# Side-chain swaps in a minibinder against YfcL

A phenylalanine stands out on the largely helical binding site of YfcL, a protein from Gammaproteobacteria, amid nonpolar side chains bordered by acidic ones. An 86-residue minibinder was varied against this site. All structures and outcomes here were computed, and none was measured experimentally.

Target sequence: MTDFWTKTETLLREMEADEEYDLFAIGYVIPQVALAHQQFDDVADPAQTVRDYVAHCMTQDNIEQADQRLIQQVLDAALQ

Starting binder: SSPKLDALVKAAQEEKPAEEIVEATEDFKEEAEKLEKYPSPLLPVMLYHLSLLIRMLRAGKIPMRQVKKMVKFIKNAYGTIMAAIN

The two are predicted to dock like this:
Amino acid sequence: MTDFWTKTETLLREMEADEEYDLFAIGYVIPQVALAHQQFDDVADPAQTVRDYVAHCMTQDNIEQADQRLIQQVLDAALQ
Amino acid sequence: SSPKLDALVKAAQEEKPAEEIVEATEDFKEEAEKLEKYPSPLLPVMLYHLSLLIRMLRAGKIPMRQVKKMVKFIKNAYGTIMAAIN
Repeated sequence: MTDFWTKTETLLREMEADEEYDLFAIGYVIPQVALAHQQFDDVADPAQTVRDYVAHCMTQDNIEQADQRLIQQVLDAALQ
Repeated sequence: SSPKLDALVKAAQEEKPAEEIVEATEDFKEEAEKLEKYPSPLLPVMLYHLSLLIRMLRAGKIPMRQVKKMVKFIKNAYGTIMAAIN
């Protein structure tokens, strides 16, 4: 387990209490980060890996554009 | 189809008290957990939403607009998961 994954998952859980973030978007991202963590180990750019993985998931799940923007807001906050 | 999911959707649409929505959510979550033997990445997302919804309703920290949005996603996710199994 890398410091990136623990830090990111912890921050996302803290964001659940923050009213700025949409609860659907938080609930979408947290399990996807956990799945990405299981699939991608020892990568050069884990933040970009997470972004790419979630983008793929949103396409596969037919997430509407408005919800994609809310998910992107969560990713931007969690991965910076 | 799931009568427990239908009950959750109806409870959210009718804006029932939080405790009633929690009970419907818990009932459906028990059914949904039986699907964990199937390899669907959408299942962990749906299960997380169910748990999150219960926690936020109990804490009094979620407006009904957000409840309805999350229940809509749960319904759509269940449909997708079930279509993939069959």

The binder's third and fourth helices formed most of the interface, with its His49, Lys69, Met70 and Phe73 gathered around target Phe24. Each variant carried swaps in the incumbent, the best binder so far, and was compared with it.

## 1. Position 70

With isoleucine in place of Met70, on helix 4, predicted binding seemed stronger than the starting design's. Both side chains packed against target Phe24, while binder His49 traded a backbone hydrogen bond to target Tyr28 for packing against it. The stiffer isoleucine may have fitted better, though the contacts did not establish why. This variant became the incumbent.

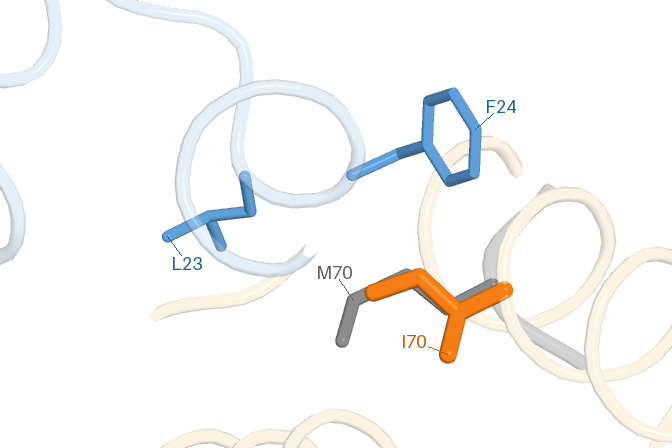
Isoleucine (new, orange) in place of Met70 (old, gray), beside target Leu23 and Phe24 (blue). Here and below, any dashes link polar atoms that lie close in one sampled model; a bond that most other predictions lack is treated as absent in the text.

## 2. Position 52

Glutamine in place of Leu52, on helix 3, left modelled binding about as tight as before. Leucine had rested against target Glu16 and Leu23. Glutamine kept the Leu23 contact and hydrogen-bonded to Glu16 and the Leu23 backbone, perhaps only repaying the cost of shedding water. Leucine stayed.

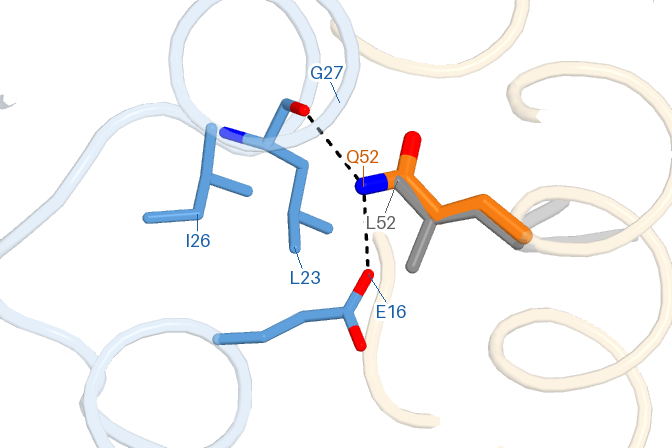
Glutamine in place of Leu52, near target Glu16, Leu23 and Gly27.

## 3. Position 45

Isoleucine in place of Val45, on helix 3, had little effect on predicted affinity. The larger side chain met the same target residues, Tyr28, Pro31 and Gln32, and a new contact between binder Pro41 and target Cys57 brought no evident benefit. Valine was retained.

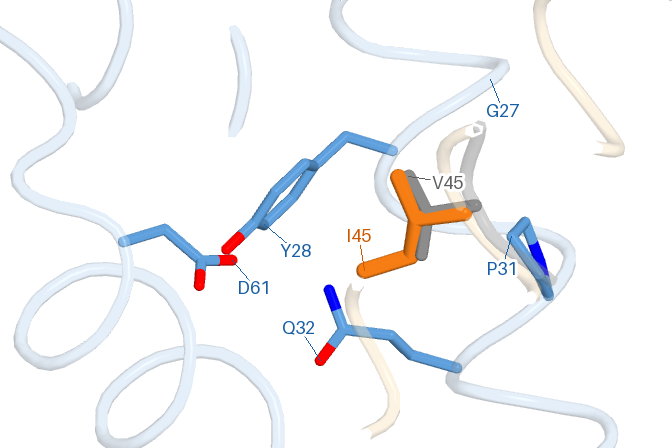
Isoleucine in place of Val45, with target Tyr28, Pro31 and Gln32.

## 4. Positions 41, 44 and 49

With arginine in place of Pro41, threonine in place of Pro44 and leucine in place of His49, all on helix 3, the variant ranked above the incumbent in predicted binding. Pro41 had only grazed target Leu35 and Tyr53. Arginine lay along target Leu35 and Cys57, hydrogen-bonded to Gln60 and formed a salt bridge with Asp61.

Thr44 kept proline's contact with target Leu35. Leu49 still covered target Phe24 and Gly27, without histidine's backbone hydrogen bond or Tyr28 contact. Binder Lys72 also paired with target Glu64, and binder Phe73 reached target Ile63. The credit could not be apportioned, and all three swaps entered the new incumbent.

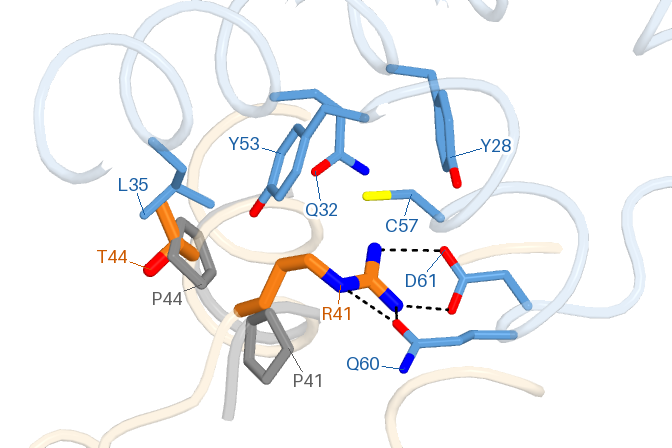
Arginine in place of Pro41 and threonine in place of Pro44, near target Leu35, Cys57, Gln60 and Asp61.

## 5. Positions 41, 48 and 65

A variant with glutamate in place of Arg41, arginine in place of Tyr48 and valine in place of Arg65 was predicted to associate far less readily than the incumbent. On helix 3, Tyr48 had hydrogen-bonded to target Arg13 and Glu16 while covering Gly27, Ile30 and Pro31. Arginine there paired with Glu16 but kept only the Pro31 packing and brought positive charge near Arg13.

Glu41 hydrogen-bonded to target Gln32 but sat near the like-charged Asp61. Val65, on helix 4, lost a glancing contact with target Asp22. The set was discarded.

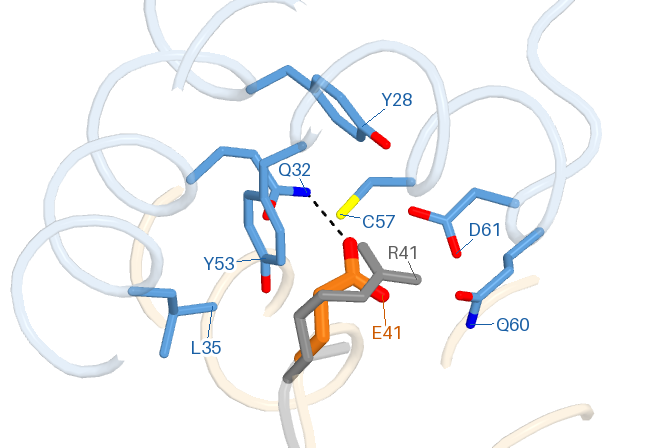
Glutamate in place of Arg41, among target Gln32, Leu35, Cys57 and Asp61.

## 6. Positions 49, 66 and 73

Against alanine in place of Leu49, aspartate in place of Gln66 and leucine in place of Phe73, the incumbent remained the better predicted binder. Alanine no longer reached target Phe24 or Gly27. On helix 4, Asp66 replaced hydrogen bonds to target Asp22 and the Leu23 backbone with a likely repulsion from Asp22, and Leu73 lost target Ile63. Any of these could have contributed.

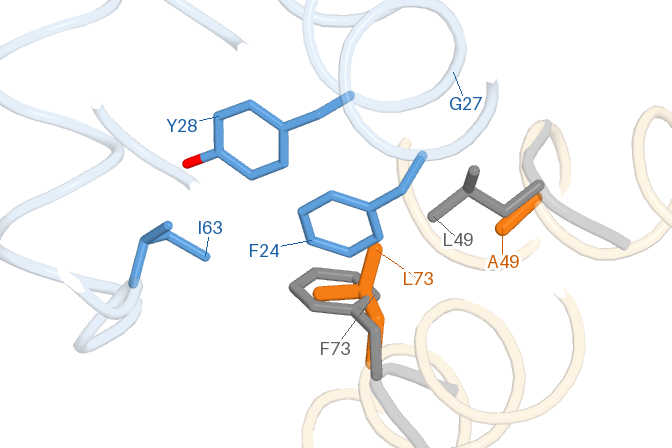
Leucine in place of Phe73 and alanine in place of Leu49, near target Phe24, Gly27, Tyr28 and Ile63.

## 7. Position 65

With lysine in place of Arg65, computed binding strength seemed level with the incumbent's. Arginine had only brushed target Asp22 and lysine made no lasting contact, suggesting a peripheral position. Arginine stayed.

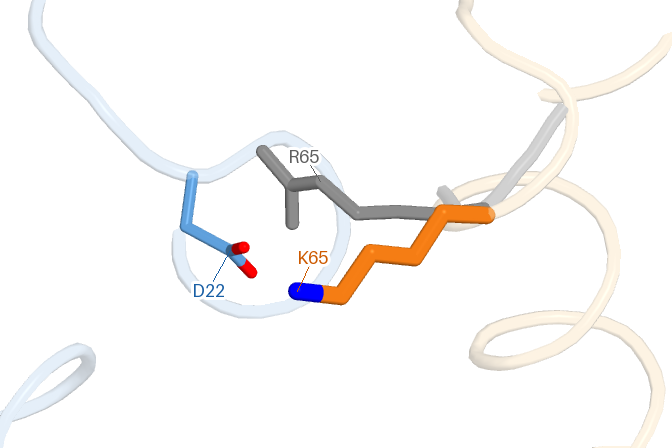
Lysine in place of Arg65, with target Asp22.

## 8. Position 72

Histidine in place of Lys72, on helix 4, left the binder holding about as tightly in the model. The salt bridge to target Glu64 vanished without replacement, so it probably contributed little, as is common for ion pairs in water. The swap was not kept.

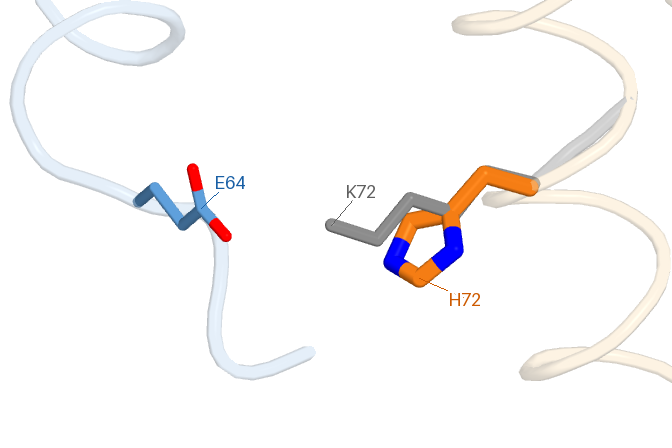
Histidine in place of Lys72, with target Glu64.

## 9. Positions 41, 52 and 62

Leucine in place of Arg41, tyrosine in place of Leu52 and threonine in place of Ile62 lowered predicted affinity sharply. Leu41 touched only target Leu35, and Thr62, in a binder loop, nearly lost target Leu23. Tyr52 added contacts with target Leu23 and Gly27, but binder Tyr48 lost both its hydrogen bonds. The incumbent stood.

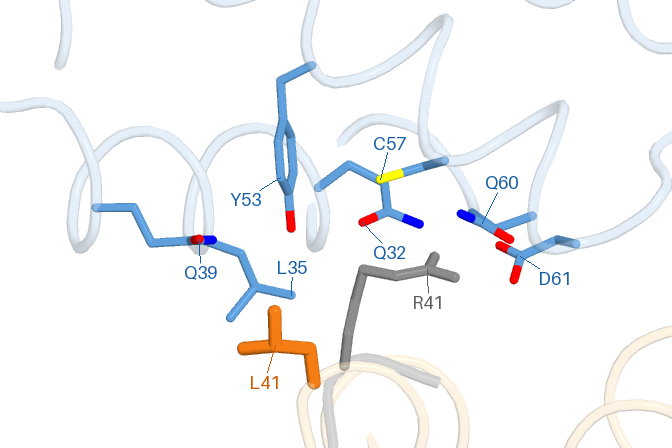
Leucine in place of Arg41, near target Leu35, Cys57, Gln60 and Asp61.

## 10. Position 66

With tyrosine in place of Gln66, the variant ranked alongside the incumbent in expected binding. The ring packed against target Asp22 and Leu23, apparently compensating for glutamine's hydrogen bonds to those residues. Glutamine was retained.

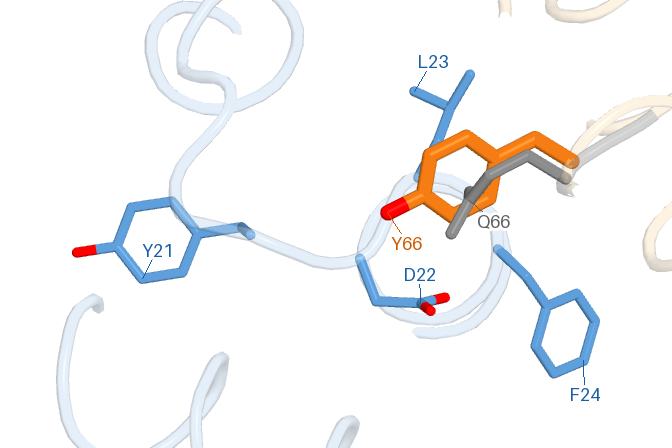
Tyrosine in place of Gln66, beside target Asp22 and Leu23.

## 11. Position 42

The variant with histidine in place of Leu42, on helix 3, was modelled to associate about as readily as the incumbent. A marginal contact with target Asp61 became a hydrogen bond, which water may have satisfied equally well. Leucine stayed.

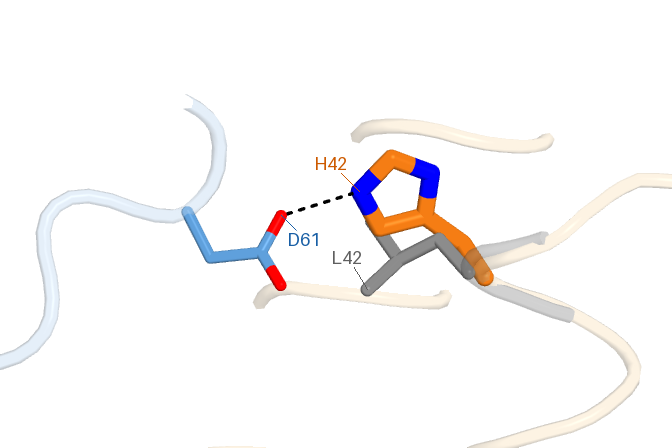
Histidine in place of Leu42, with target Asp61.

## 12. Positions 42, 48 and 73

Tyrosine in place of Leu42, glycine in place of Tyr48 and leucine in place of Phe73 left the incumbent by far the better predicted binder. Tyr42 merely skimmed target Gln60 and Asp61, and Leu73 again missed target Ile63. Glycine erased every contact of Tyr48 and may have loosened the helix, while binder Leu49 slipped off target Phe24. Losing Tyr48 was a plausible but unisolated cause.

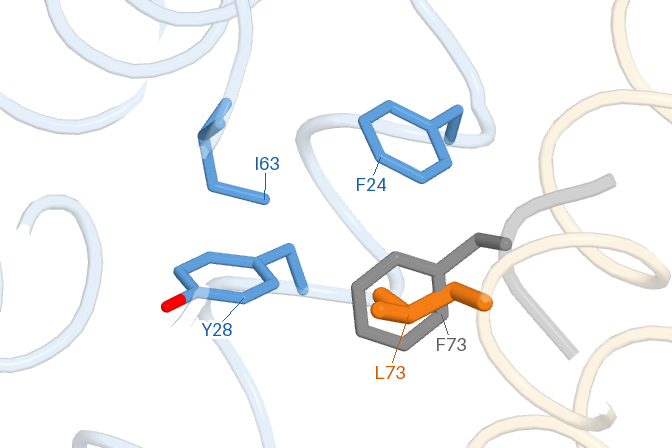
Leucine in place of Phe73, near target Phe24, Tyr28 and Ile63.

## 13. Positions 13, 45 and 80

With glutamate in place of Gln13, isoleucine in place of Val45 and proline in place of Thr80, predicted binding seemed unchanged. Binder positions 13 (helix 1) and 80 (helix 4) had no stable target contact before or after. Ile45 added target Gln32 to valine's contacts without evident gain. None was adopted.

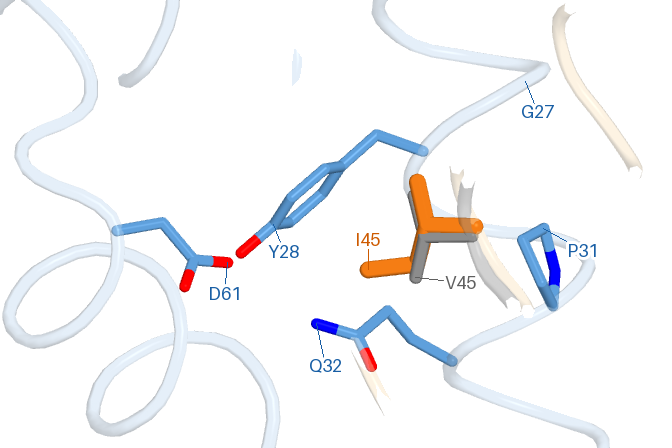
Isoleucine in place of Val45, beside target Tyr28, Pro31 and Gln32.

## 14. Position 41

Glutamate in place of Arg41, alone, left modelled binding about as tight. Despite the nearby negative charge of target Asp61, glutamate kept the packing on Leu35 and Cys57 and hydrogen-bonded to Gln32. Arginine stayed, but its salt bridge appeared dispensable, and the loss in variant 5 more likely involved the other swaps, particularly at binder Tyr48.

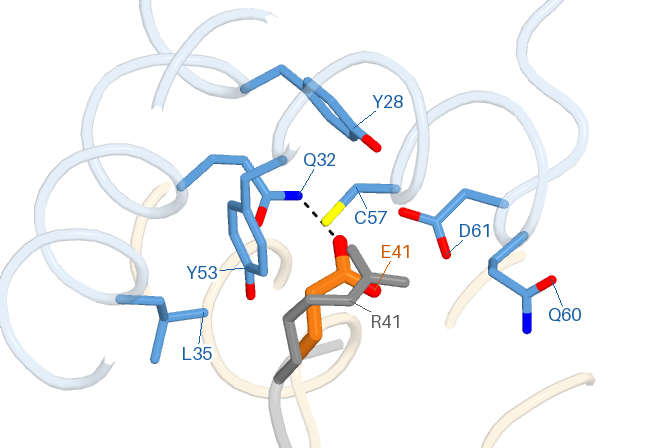
Glutamate in place of Arg41, near target Gln32, Leu35, Cys57 and Asp61.

## 15. Position 41

Leucine in place of Arg41, alone, cut predicted affinity steeply, enough to account for variant 9. It retained target Leu35 but, unlike arginine and glutamate, neither reached Cys57 nor formed a hydrogen bond. Reach and a polar tip therefore seemed to matter more than the sign of the charge. The swap was rejected.

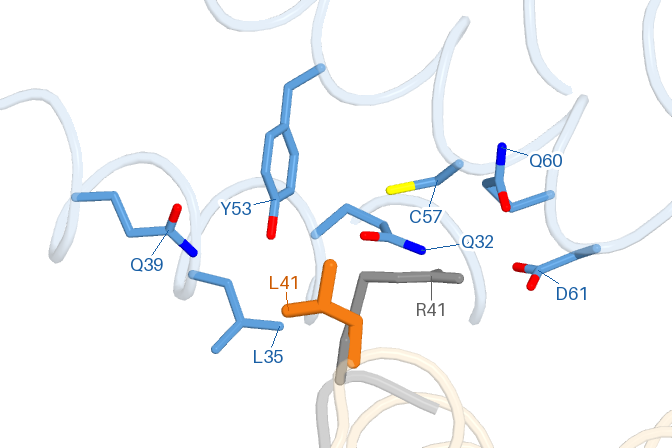
Leucine in place of Arg41, with target Gln32, Leu35, Cys57 and Gln60.

## 16. Positions 49, 69 and 73

With isoleucine in place of Leu49, glutamine in place of Lys69 and tyrosine in place of Phe73, the variant ranked below the incumbent in predicted binding. All three kept their packing partners. On helix 4, however, Lys69's salt bridges to target Asp22 and Asp67 gave way to a hydrogen bond with Asp67, and binder Tyr48 lost its bond to target Arg13. Weaker charge pairing was one possible explanation.

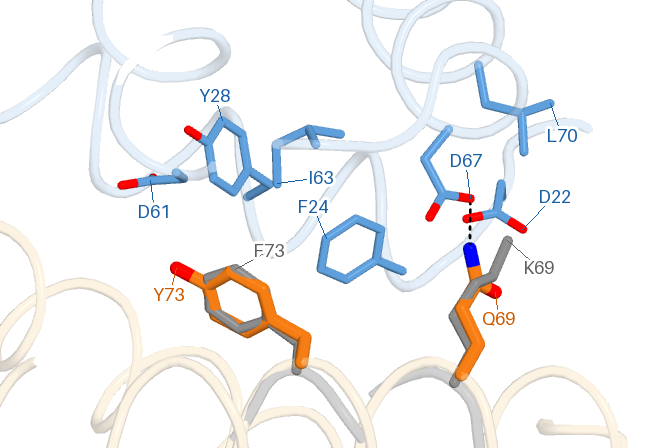
Tyrosine in place of Phe73 and glutamine in place of Lys69, near target Asp22, Phe24, Tyr28 and Asp67.

## Final design and the preferences of the site

Variant 4 was the best overall, carrying Arg41, Thr44, Leu49 and Ile70. Its predicted binding was far better than the starting design's, and its interface was modelled with confidence.

Final binder: SSPKLDALVKAAQEEKPAEEIVEATEDFKEEAEKLEKYPSRLLTVMLYLLSLLIRMLRAGKIPMRQVKKIVKFIKNAYGTIMAAIN

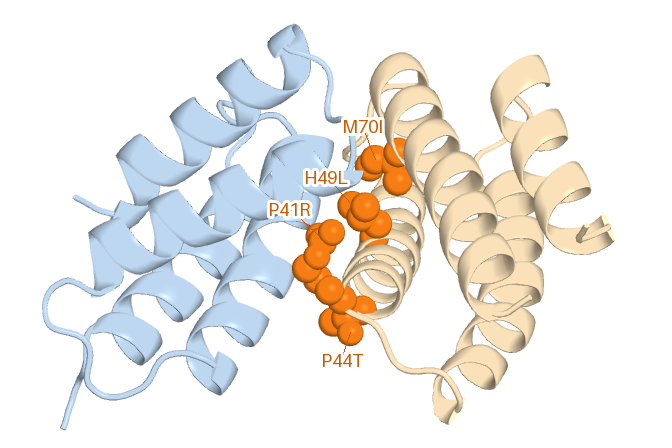
The final complex, with the target pale blue, the binder pale orange and side chains differing from the start as orange spheres.

The predictions favored nonpolar cover for target Phe24 from binder Leu49, Ile70 and Phe73, with valine or isoleucine at 45 against target Tyr28 and Pro31. At binder position 41 they favored a long, polar-tipped side chain of either charge across target Leu35 and Cys57. They also supported keeping binder Tyr48, which joined packing to hydrogen bonds with target Arg13 and Glu16, and Lys69, which paired with target Asp22 and Asp67, although both were changed only in combination.

Leucine at 41 was the clearest choice to avoid. Arginine or glycine at 48, alanine at 49, aspartate at 66 and leucine at 73 were suspect on combined evidence only. Added hydrogen bonds at binder positions 42 and 52 brought no predicted gain.